The target was a DUF6916 domain-containing protein from a Burkholderiales bacterium.

Target sequence: MELDHIRAEDFEAHLGKGLELRAATTALELELVALHRLPAHGMRAQPPFSLTLRGGRDVVLGQGMVVLAHPALGPLEVFLVPIGPDARGMRYEITFN

Starting minibinder: SEEEERKLRYIEMLLESISNDLSYIVREVKEGNAFGEDTKRYSRQVAFQLRYIAELIEELKKL

The predicted pose of the binder on its target:
């Protein structure tokens, strides 16, 4: 699956639910807490968007390439960015641009 | 090596992502638009991706 063909709509059914991410030696489930549609820049086949994910404070991921195991689309190699904790846990962002 | 090829592929993917984000940011500045939440989000991504690319290049130098 080419990443620039993935749509925000492919993630809408997963809002409020867990998604599995696999880093080098760690697999964990993060909750999909927000989906943000972004302004088009004209270079991508589908409109760009970003996901906000939340995990626990006990295991914290750094920025880097991870595999997101999408239930329908399969494994996606994406860039994960930690964006800081809130009252409910550690937050991360993945941007499809 | 497989490890070298993977790191280079990641660098290529991240550079393309950075180029796309910068295209949006440059357009917003040229149009005189305020530096809004979407522009801040794209800028944050670019900053993290550039740092990660630098780390990958340093790792490749050790191979």
């Amino acid at each position: 699956m080419e990443l620039d063909h993935i749509r925000a709509e492919d993630f809408e059914a997963h809002l409020g639910k867990g998604l599995e991410l696999r880093a080098a030696t760690t697999a964990l489930e993060l909750e999909l807490v927000a989906l943000h549609r972004l302004p088009a820049h004209g270079m991508r086949a589908q409109p760009p968007f970003s996901l906000t994910l939340r995990g626990g404070r006990d295991v914290v991921l750094g920025q880097g390439m991870v595999v997101l195991a999408h239930p329908a689309l399969g494994p996606l190699e994406v860039f994960l960015v930690p964006i800081g904790p809130d009252a409910r846990g550690m937050r991360y962002e993945i941007t499809f641009n | 090596s497989e490890e070298e090829e993977r790191k280079l592929r990641y660098i290529e993917m991240l550079l393309e992502s950075i180029s796309n984000d910068l295209s949006y940011i440059v357009r917003e500045v040229k149009e005189g638009n305020a530096f809004g939440e979407d522009t801040k989000r794209y800028s944050r991504q670019v900053a993290f991706q550039l740092r990660y690319i630098a780390e990958l290049i340093e790792e490749l130098k050790k191979l």

All structures and effects on binding below are a prediction model's guesses, presumably reasonable but never measured.

Round 1 made L14->K/E55->L in the starting binder, and the variant was predicted to bind far worse. Binder L14, in helix 1, had rested against target F79, while E55, in helix 2, had only grazed target Q63. The variant could not be placed reliably on the target, so there were no new contacts to read. Putting a charged lysine against an aromatic ring that had been covered by leucine seemed the likelier problem, though the mutations were not separated. The starting sequence remained the working design.

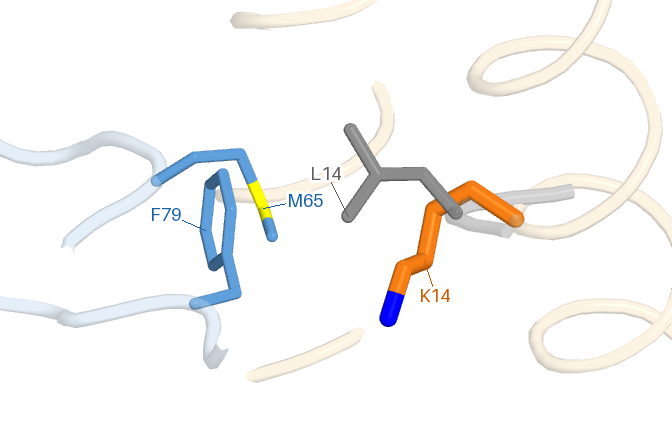
Binder L14->K near target M65 and F79, with the old side chain in gray, the new one in orange and target residues in blue. Dashes in these pictures mark polar contacts in a single prediction; only those that persist from model to model count as bonds in the text.

Round 2 changed helix 2 with Q45->N/F48->A/R51->Q, giving a design predicted to bind better. Binder Q45 had hydrogen-bonded to target E93 and T95, whereas the shorter N45 only brushed the surface. A48 kept the phenylalanine's packing against target F79 and V81 and added a backbone hydrogen bond to target Q63. Binder Q51 also hydrogen-bonded to that glutamine, which the arginine had hardly reached. Less bulk at position 48 may have let the helix settle against the target's strands, outweighing the lost bonds at 45 and some contacts lost around target L38, P39 and H41. All three mutations were carried forward.

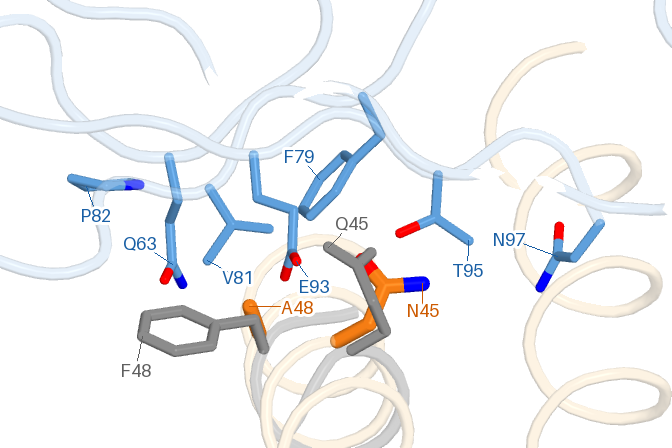
Binder F48->A and Q45->N among target Q63, F79, V81, E93 and T95.

Round 3 introduced N20->D/G36->D, and this variant was also predicted to bind better. In helix 1, binder N20 had hydrogen-bonded to the backbone of target N97; D20 instead made a backbone hydrogen bond with H41, in a target loop. The neighboring binder D21 gained a hydrogen bond to that histidine and packed against both it and target N97, although binder R41 stopped packing on target E93. Position 36, in the binder's loop, had no lasting contact as either residue. Adjacent aspartates plausibly suited a histidine, which can donate hydrogen bonds and carry a positive charge, but the loop mutation could also have contributed. Both joined the working design.

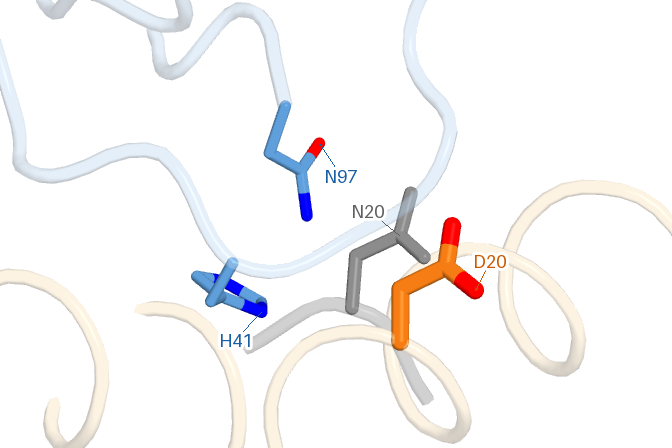
Binder N20->D beside target H41 and N97.

With E4->R/Y10->W in round 4, predicted binding improved. Both sites lay in helix 1, where position 4 had no steady contact with the target before or after. Binder W10 did what the tyrosine had done, packing against target M65 and E77 and hydrogen-bonding to E77. The contacts therefore did not explain the gain, though the larger indole may have covered the methionine more fully while still offering a hydrogen-bond donor. Both mutations were kept.

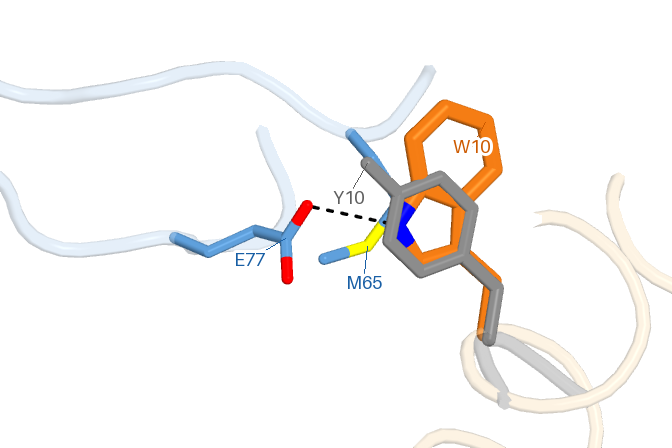
Binder Y10->W next to target M65 and E77.

Round 5 tried S43->A/V46->A/A47->S, which was predicted to bind worse than the working design. None of these helix 2 positions held a steady contact with the target in either version. Elsewhere, binder M13 gained packing on target M65, but binder D21 lost its hold on target H41 and its packing on N97. The effect was presumably indirect, perhaps because trimming V46 altered how the binder's helices fitted together. The mutations were dropped.

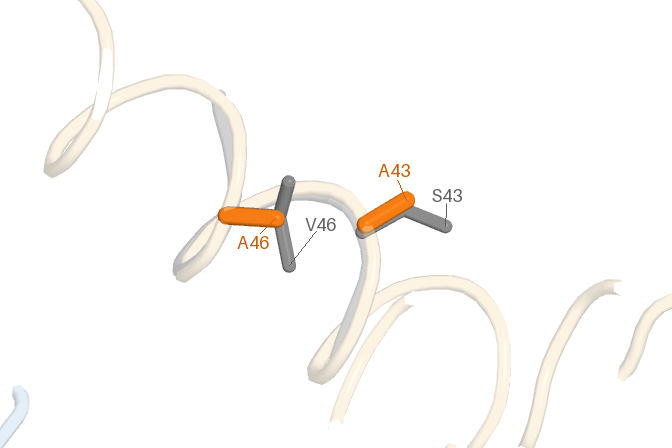
Binder S43->A and V46->A, with no target residue near enough to draw.

Round 6, S23->G/R27->E/S43->A, likewise gave weaker predicted binding. Binder R27, in helix 1, had lightly touched target H41, and E27 kept no steady contact; positions 23 and 43 stayed off the interface. Binder Y42 gained a hydrogen bond to target H41, but binder D21 no longer packed against that histidine, and binder R41 lost its packing on target L38. Glycine tends to loosen a helix, which might have unsettled this end of the interface. The working design was unchanged.

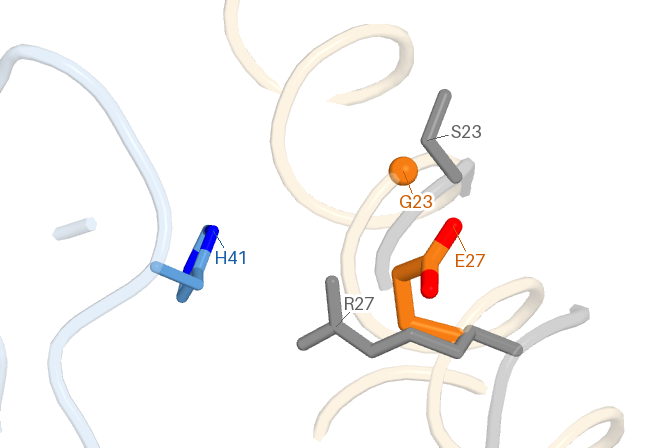
Binder R27->E and S23->G with target H41.

Round 7 combined D20->A/A48->M/E55->I, and the result was predicted to bind far worse. Binder A20 lacked the aspartate's backbone hydrogen bond with target H41, and binder D21 lost its contacts with the histidine as well. M48 packed on target Q63, F79 and V81 much as the original phenylalanine had, without the backbone hydrogen bond seen with alanine. I55 gave up a faint contact with target Q63. The variant thus undid features gained in rounds 2 and 3, consistent with a preference for aspartate at 20 and a small residue at 48. It was set aside.

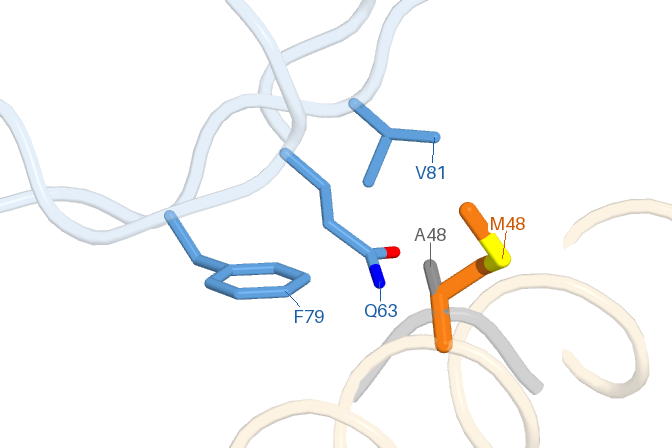
Binder A48->M facing target Q63, F79 and V81.

In round 8, Y24->H/R41->E sharply lowered predicted binding. Binder Y24 had lain against P39 and H41 in the target loop, while binder R41 had hydrogen-bonded to target H36 and packed on H36 and L38. No dependable arrangement of the new complex emerged. Histidine offered the loop a smaller ring, and glutamate put a negative charge near target E93, so either could have been responsible. Neither was kept.

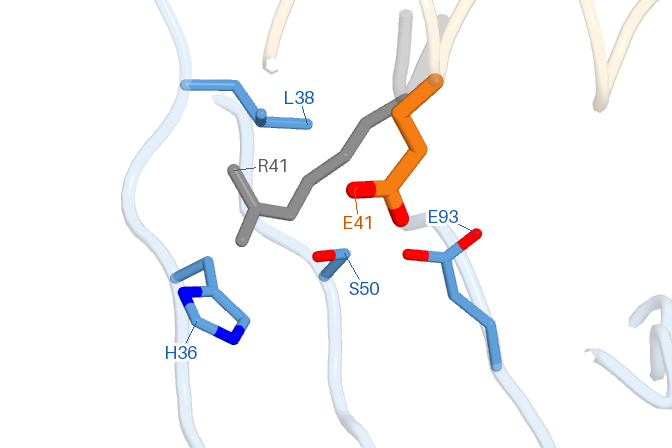
Binder R41->E, overlaid on the earlier design's pose, with target H36, L38, S50 and E93.

Round 9 tested W10->M/R44->H/Q49->N, another variant predicted to bind far worse. In the working design, W10 had engaged target M65 and E77, R44 had packed on target I83 and formed a salt bridge with E93, and Q49 had leaned on target F79. The variant's placement was too uncertain to give contacts. Methionine lacked the indole's hydrogen-bond donor, histidine was shorter than arginine and mostly uncharged, and asparagine had less reach than glutamine, so several parts of the interface may have weakened at once. The working design stood.

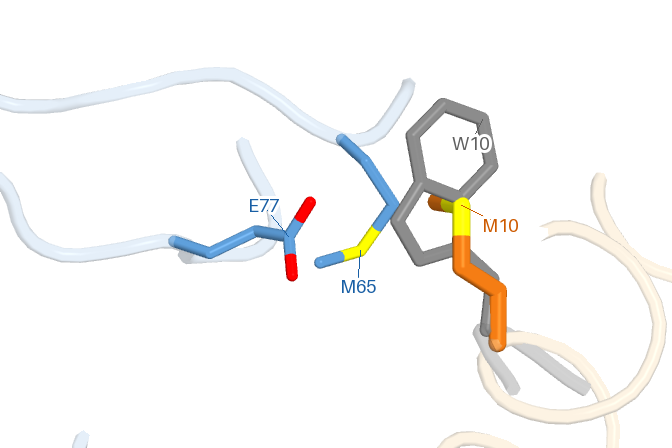
Binder W10->M, superimposed on the earlier design's pose, beside target M65 and E77.

The round 10 pair, E31->K/S43->A, was predicted to bind much worse and was discarded. Neither binder position made steady contact with the target before or after, so direct contacts could not account for so large a drop. Farther off, binder S17 lost its backbone hydrogen bond to target N97, binder D21 its packing on target H41, and binder R41 its packing on target L38. S43->A had now appeared in three poorer variants, each with binder M13 newly against target M65. That suggested a shift in how the binder sat, although the mutation was never tested alone.

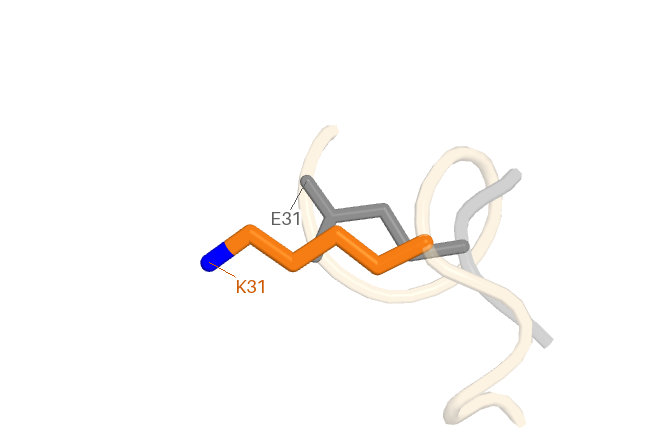
Binder E31->K, with no target residue within drawing distance.

Round 11 placed R44->V/N45->V in helix 2, and predicted binding fell steeply. Binder V44 only skimmed target V81, having lost the arginine's salt bridge to target E93 and its packing on I83. V45, like the asparagine, made only glancing contacts. The missing charge pair was the most obvious cost, and adjacent beta-branched valines may also have destabilized the helix. The working design kept R44 and N45.

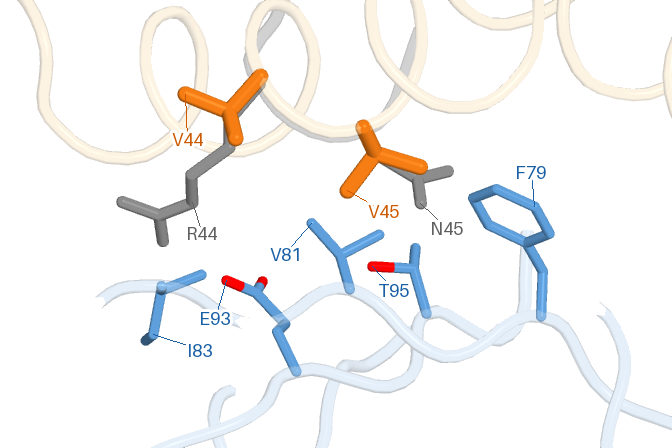
Binder N45->V and R44->V with target F79, V81, I83, E93 and T95.

Round 12 brought W10->I/D38->W/N45->T, which was predicted to bind far worse. Binder I10 still packed on target M65 but lost both packing and hydrogen bonding with E77, whose salt-bridge partner switched from binder R9 to R6. In helix 2, D38 had packed against target L38 and P39; W38 lay against target H36 and L38 instead. T45 remained marginal to the interface. As in round 9, the result fitted a preference at position 10 for an aromatic ring bearing a donor, though leaving target P39 could also have mattered. Nothing was carried forward.

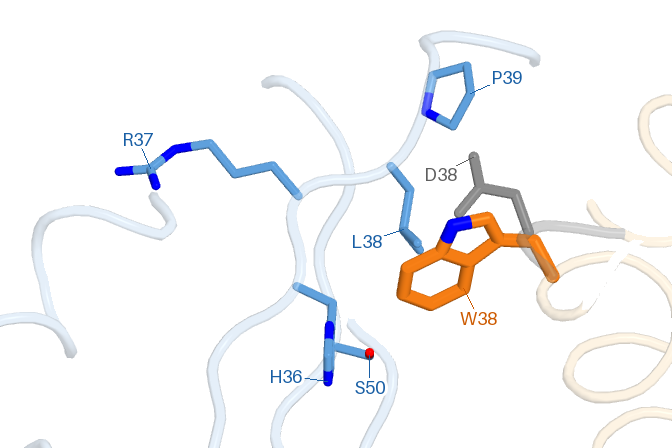
Binder D38->W near target H36, R37, L38, P39 and S50.

For D38->Y/R44->W/Q49->I in round 13, the prediction was again far worse binding. Binder Y38 kept target L38 but lost P39, as the tryptophan had. W44 made no steady contact, leaving target I83 and E93 without their arginine, while I49 preserved the packing on target F79. Every replacement of binder R44 had now accompanied a large drop, which pointed to the value of a long, positive side chain there, even though other mutations always came with it. This variant was dropped too.

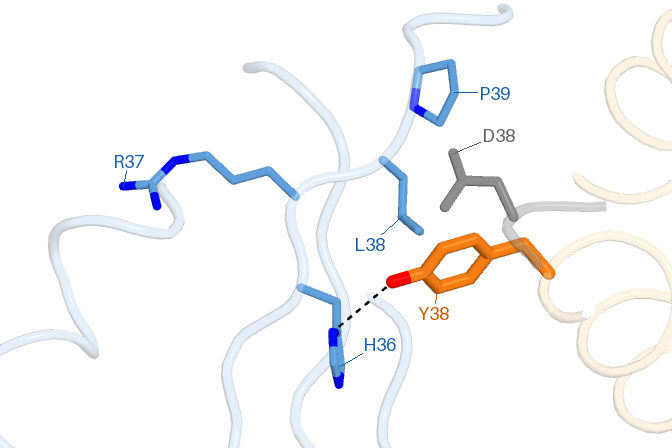
Binder D38->Y alongside target H36, R37, L38 and P39.

Round 14 paired R41->E/Y52->N and was predicted to bind far worse than the working design. Binder R41 had engaged target H36 and L38, and binder Y52 had covered target G64 and F79. The variant had no trustworthy position on the target, as in round 8, which shared R41->E. Repulsion from target E93 was again a plausible cause, but a small, polar asparagine was also unlikely to replace a flat ring lying over glycine and phenylalanine. Neither mutation was retained.

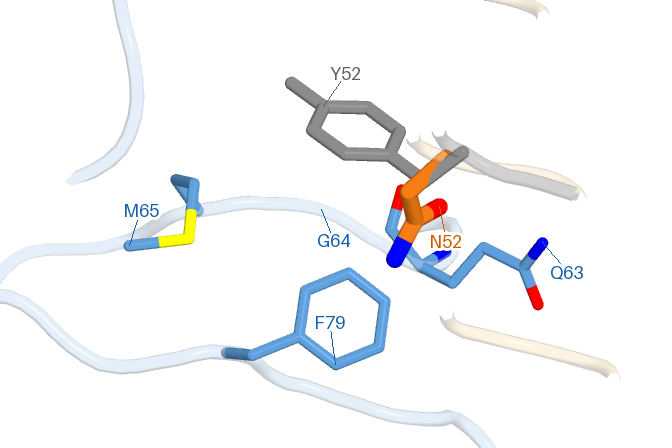
Binder Y52->N, laid onto the earlier design's pose, with target Q63, G64, M65 and F79.

Round 15 made D20->G/R41->W, with a large loss in predicted binding. Binder W41 packed on target L38, S50 and E93 and hydrogen-bonded to E93, but gave up the arginine's contacts with target H36. G20 only brushed target H41 and M43, and binder D21 lost its hydrogen bond and packing with the histidine, just as when D20 became alanine. The tryptophan's new contacts apparently did not make up for the losses at the two target histidines or for a glycine within helix 1. The working design stayed as it was.

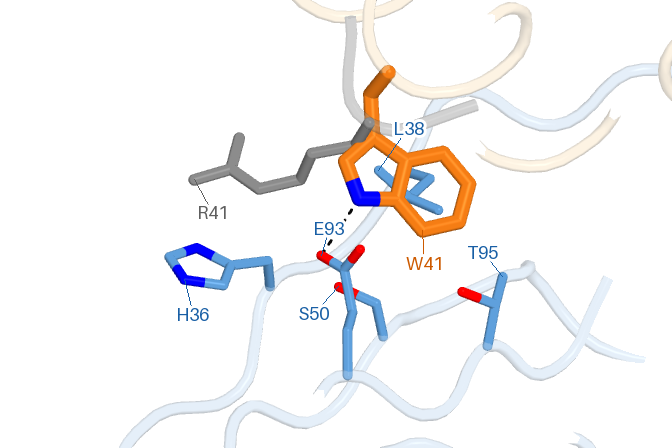
Binder R41->W among target H36, L38, S50, E93 and T95.

Round 16 put L14->W/S17->L into helix 1, and the variant was predicted to bind far worse. Binder W14 kept the leucine's contact with target F79 and also reached M65. L17 packed on target N97 but lost the hydrogen bonds that serine had made with it. Binder R9 also lost its salt bridge to target E77, and binder D21 its packing on target N97. The added bulk may have displaced the helix while covering a polar residue with a nonpolar one. The mutations were not kept.

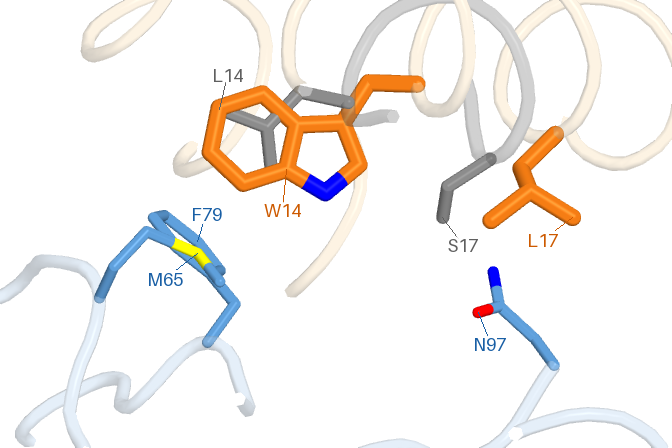
Binder L14->W and S17->L with target M65, F79 and N97.

The best design overall was the working design from round 4, carrying E4->R/Y10->W/N20->D/G36->D/Q45->N/F48->A/R51->Q. It was predicted to bind far better than the start, and its interface was modelled with confidence.

Final sequence: SEERERKLRWIEMLLESISDDLSYIVREVKEGNAFDEDTKRYSRNVAAQLQYIAELIEELKKL

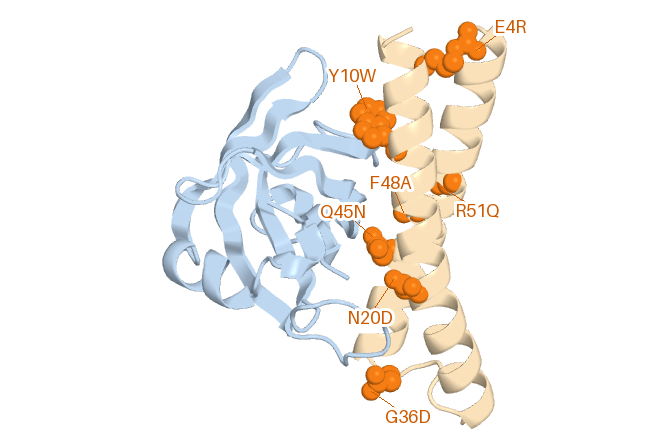
The whole final complex, with the target in pale blue, the binder in pale orange and the side chains that differ from the start as orange spheres.

Taken together, the predictions favored a binder that covered the target's strands around F79 and V81 with closely fitting side chains: leucine at 14, a small alanine at 48, glutamine at 49 and an aromatic ring at 52, with Q51 hydrogen-bonding to target Q63. Target M65 and E77 were best matched by an aromatic donor at binder position 10 and a positive R9. Target H41 and N97 suited the small polar residues S17, D20 and D21, while binder Y24, D38 and Y42 lined the target's loop from L38 to H41. Arginines were favored at binder position 41, against target H36 and L38, and at 44, against target I83 and E93.

The predictions disfavored variants with charge or extra bulk at binder position 14, large rings at 38, or replacements for D20, R41 or R44. Glycine in helix 1 and S43->A also appeared only in poorer variants, and loss of binder D21's packing on target H41 repeatedly accompanied weaker predicted binding. Because every round changed several residues, each of these single-position preferences remained an inference.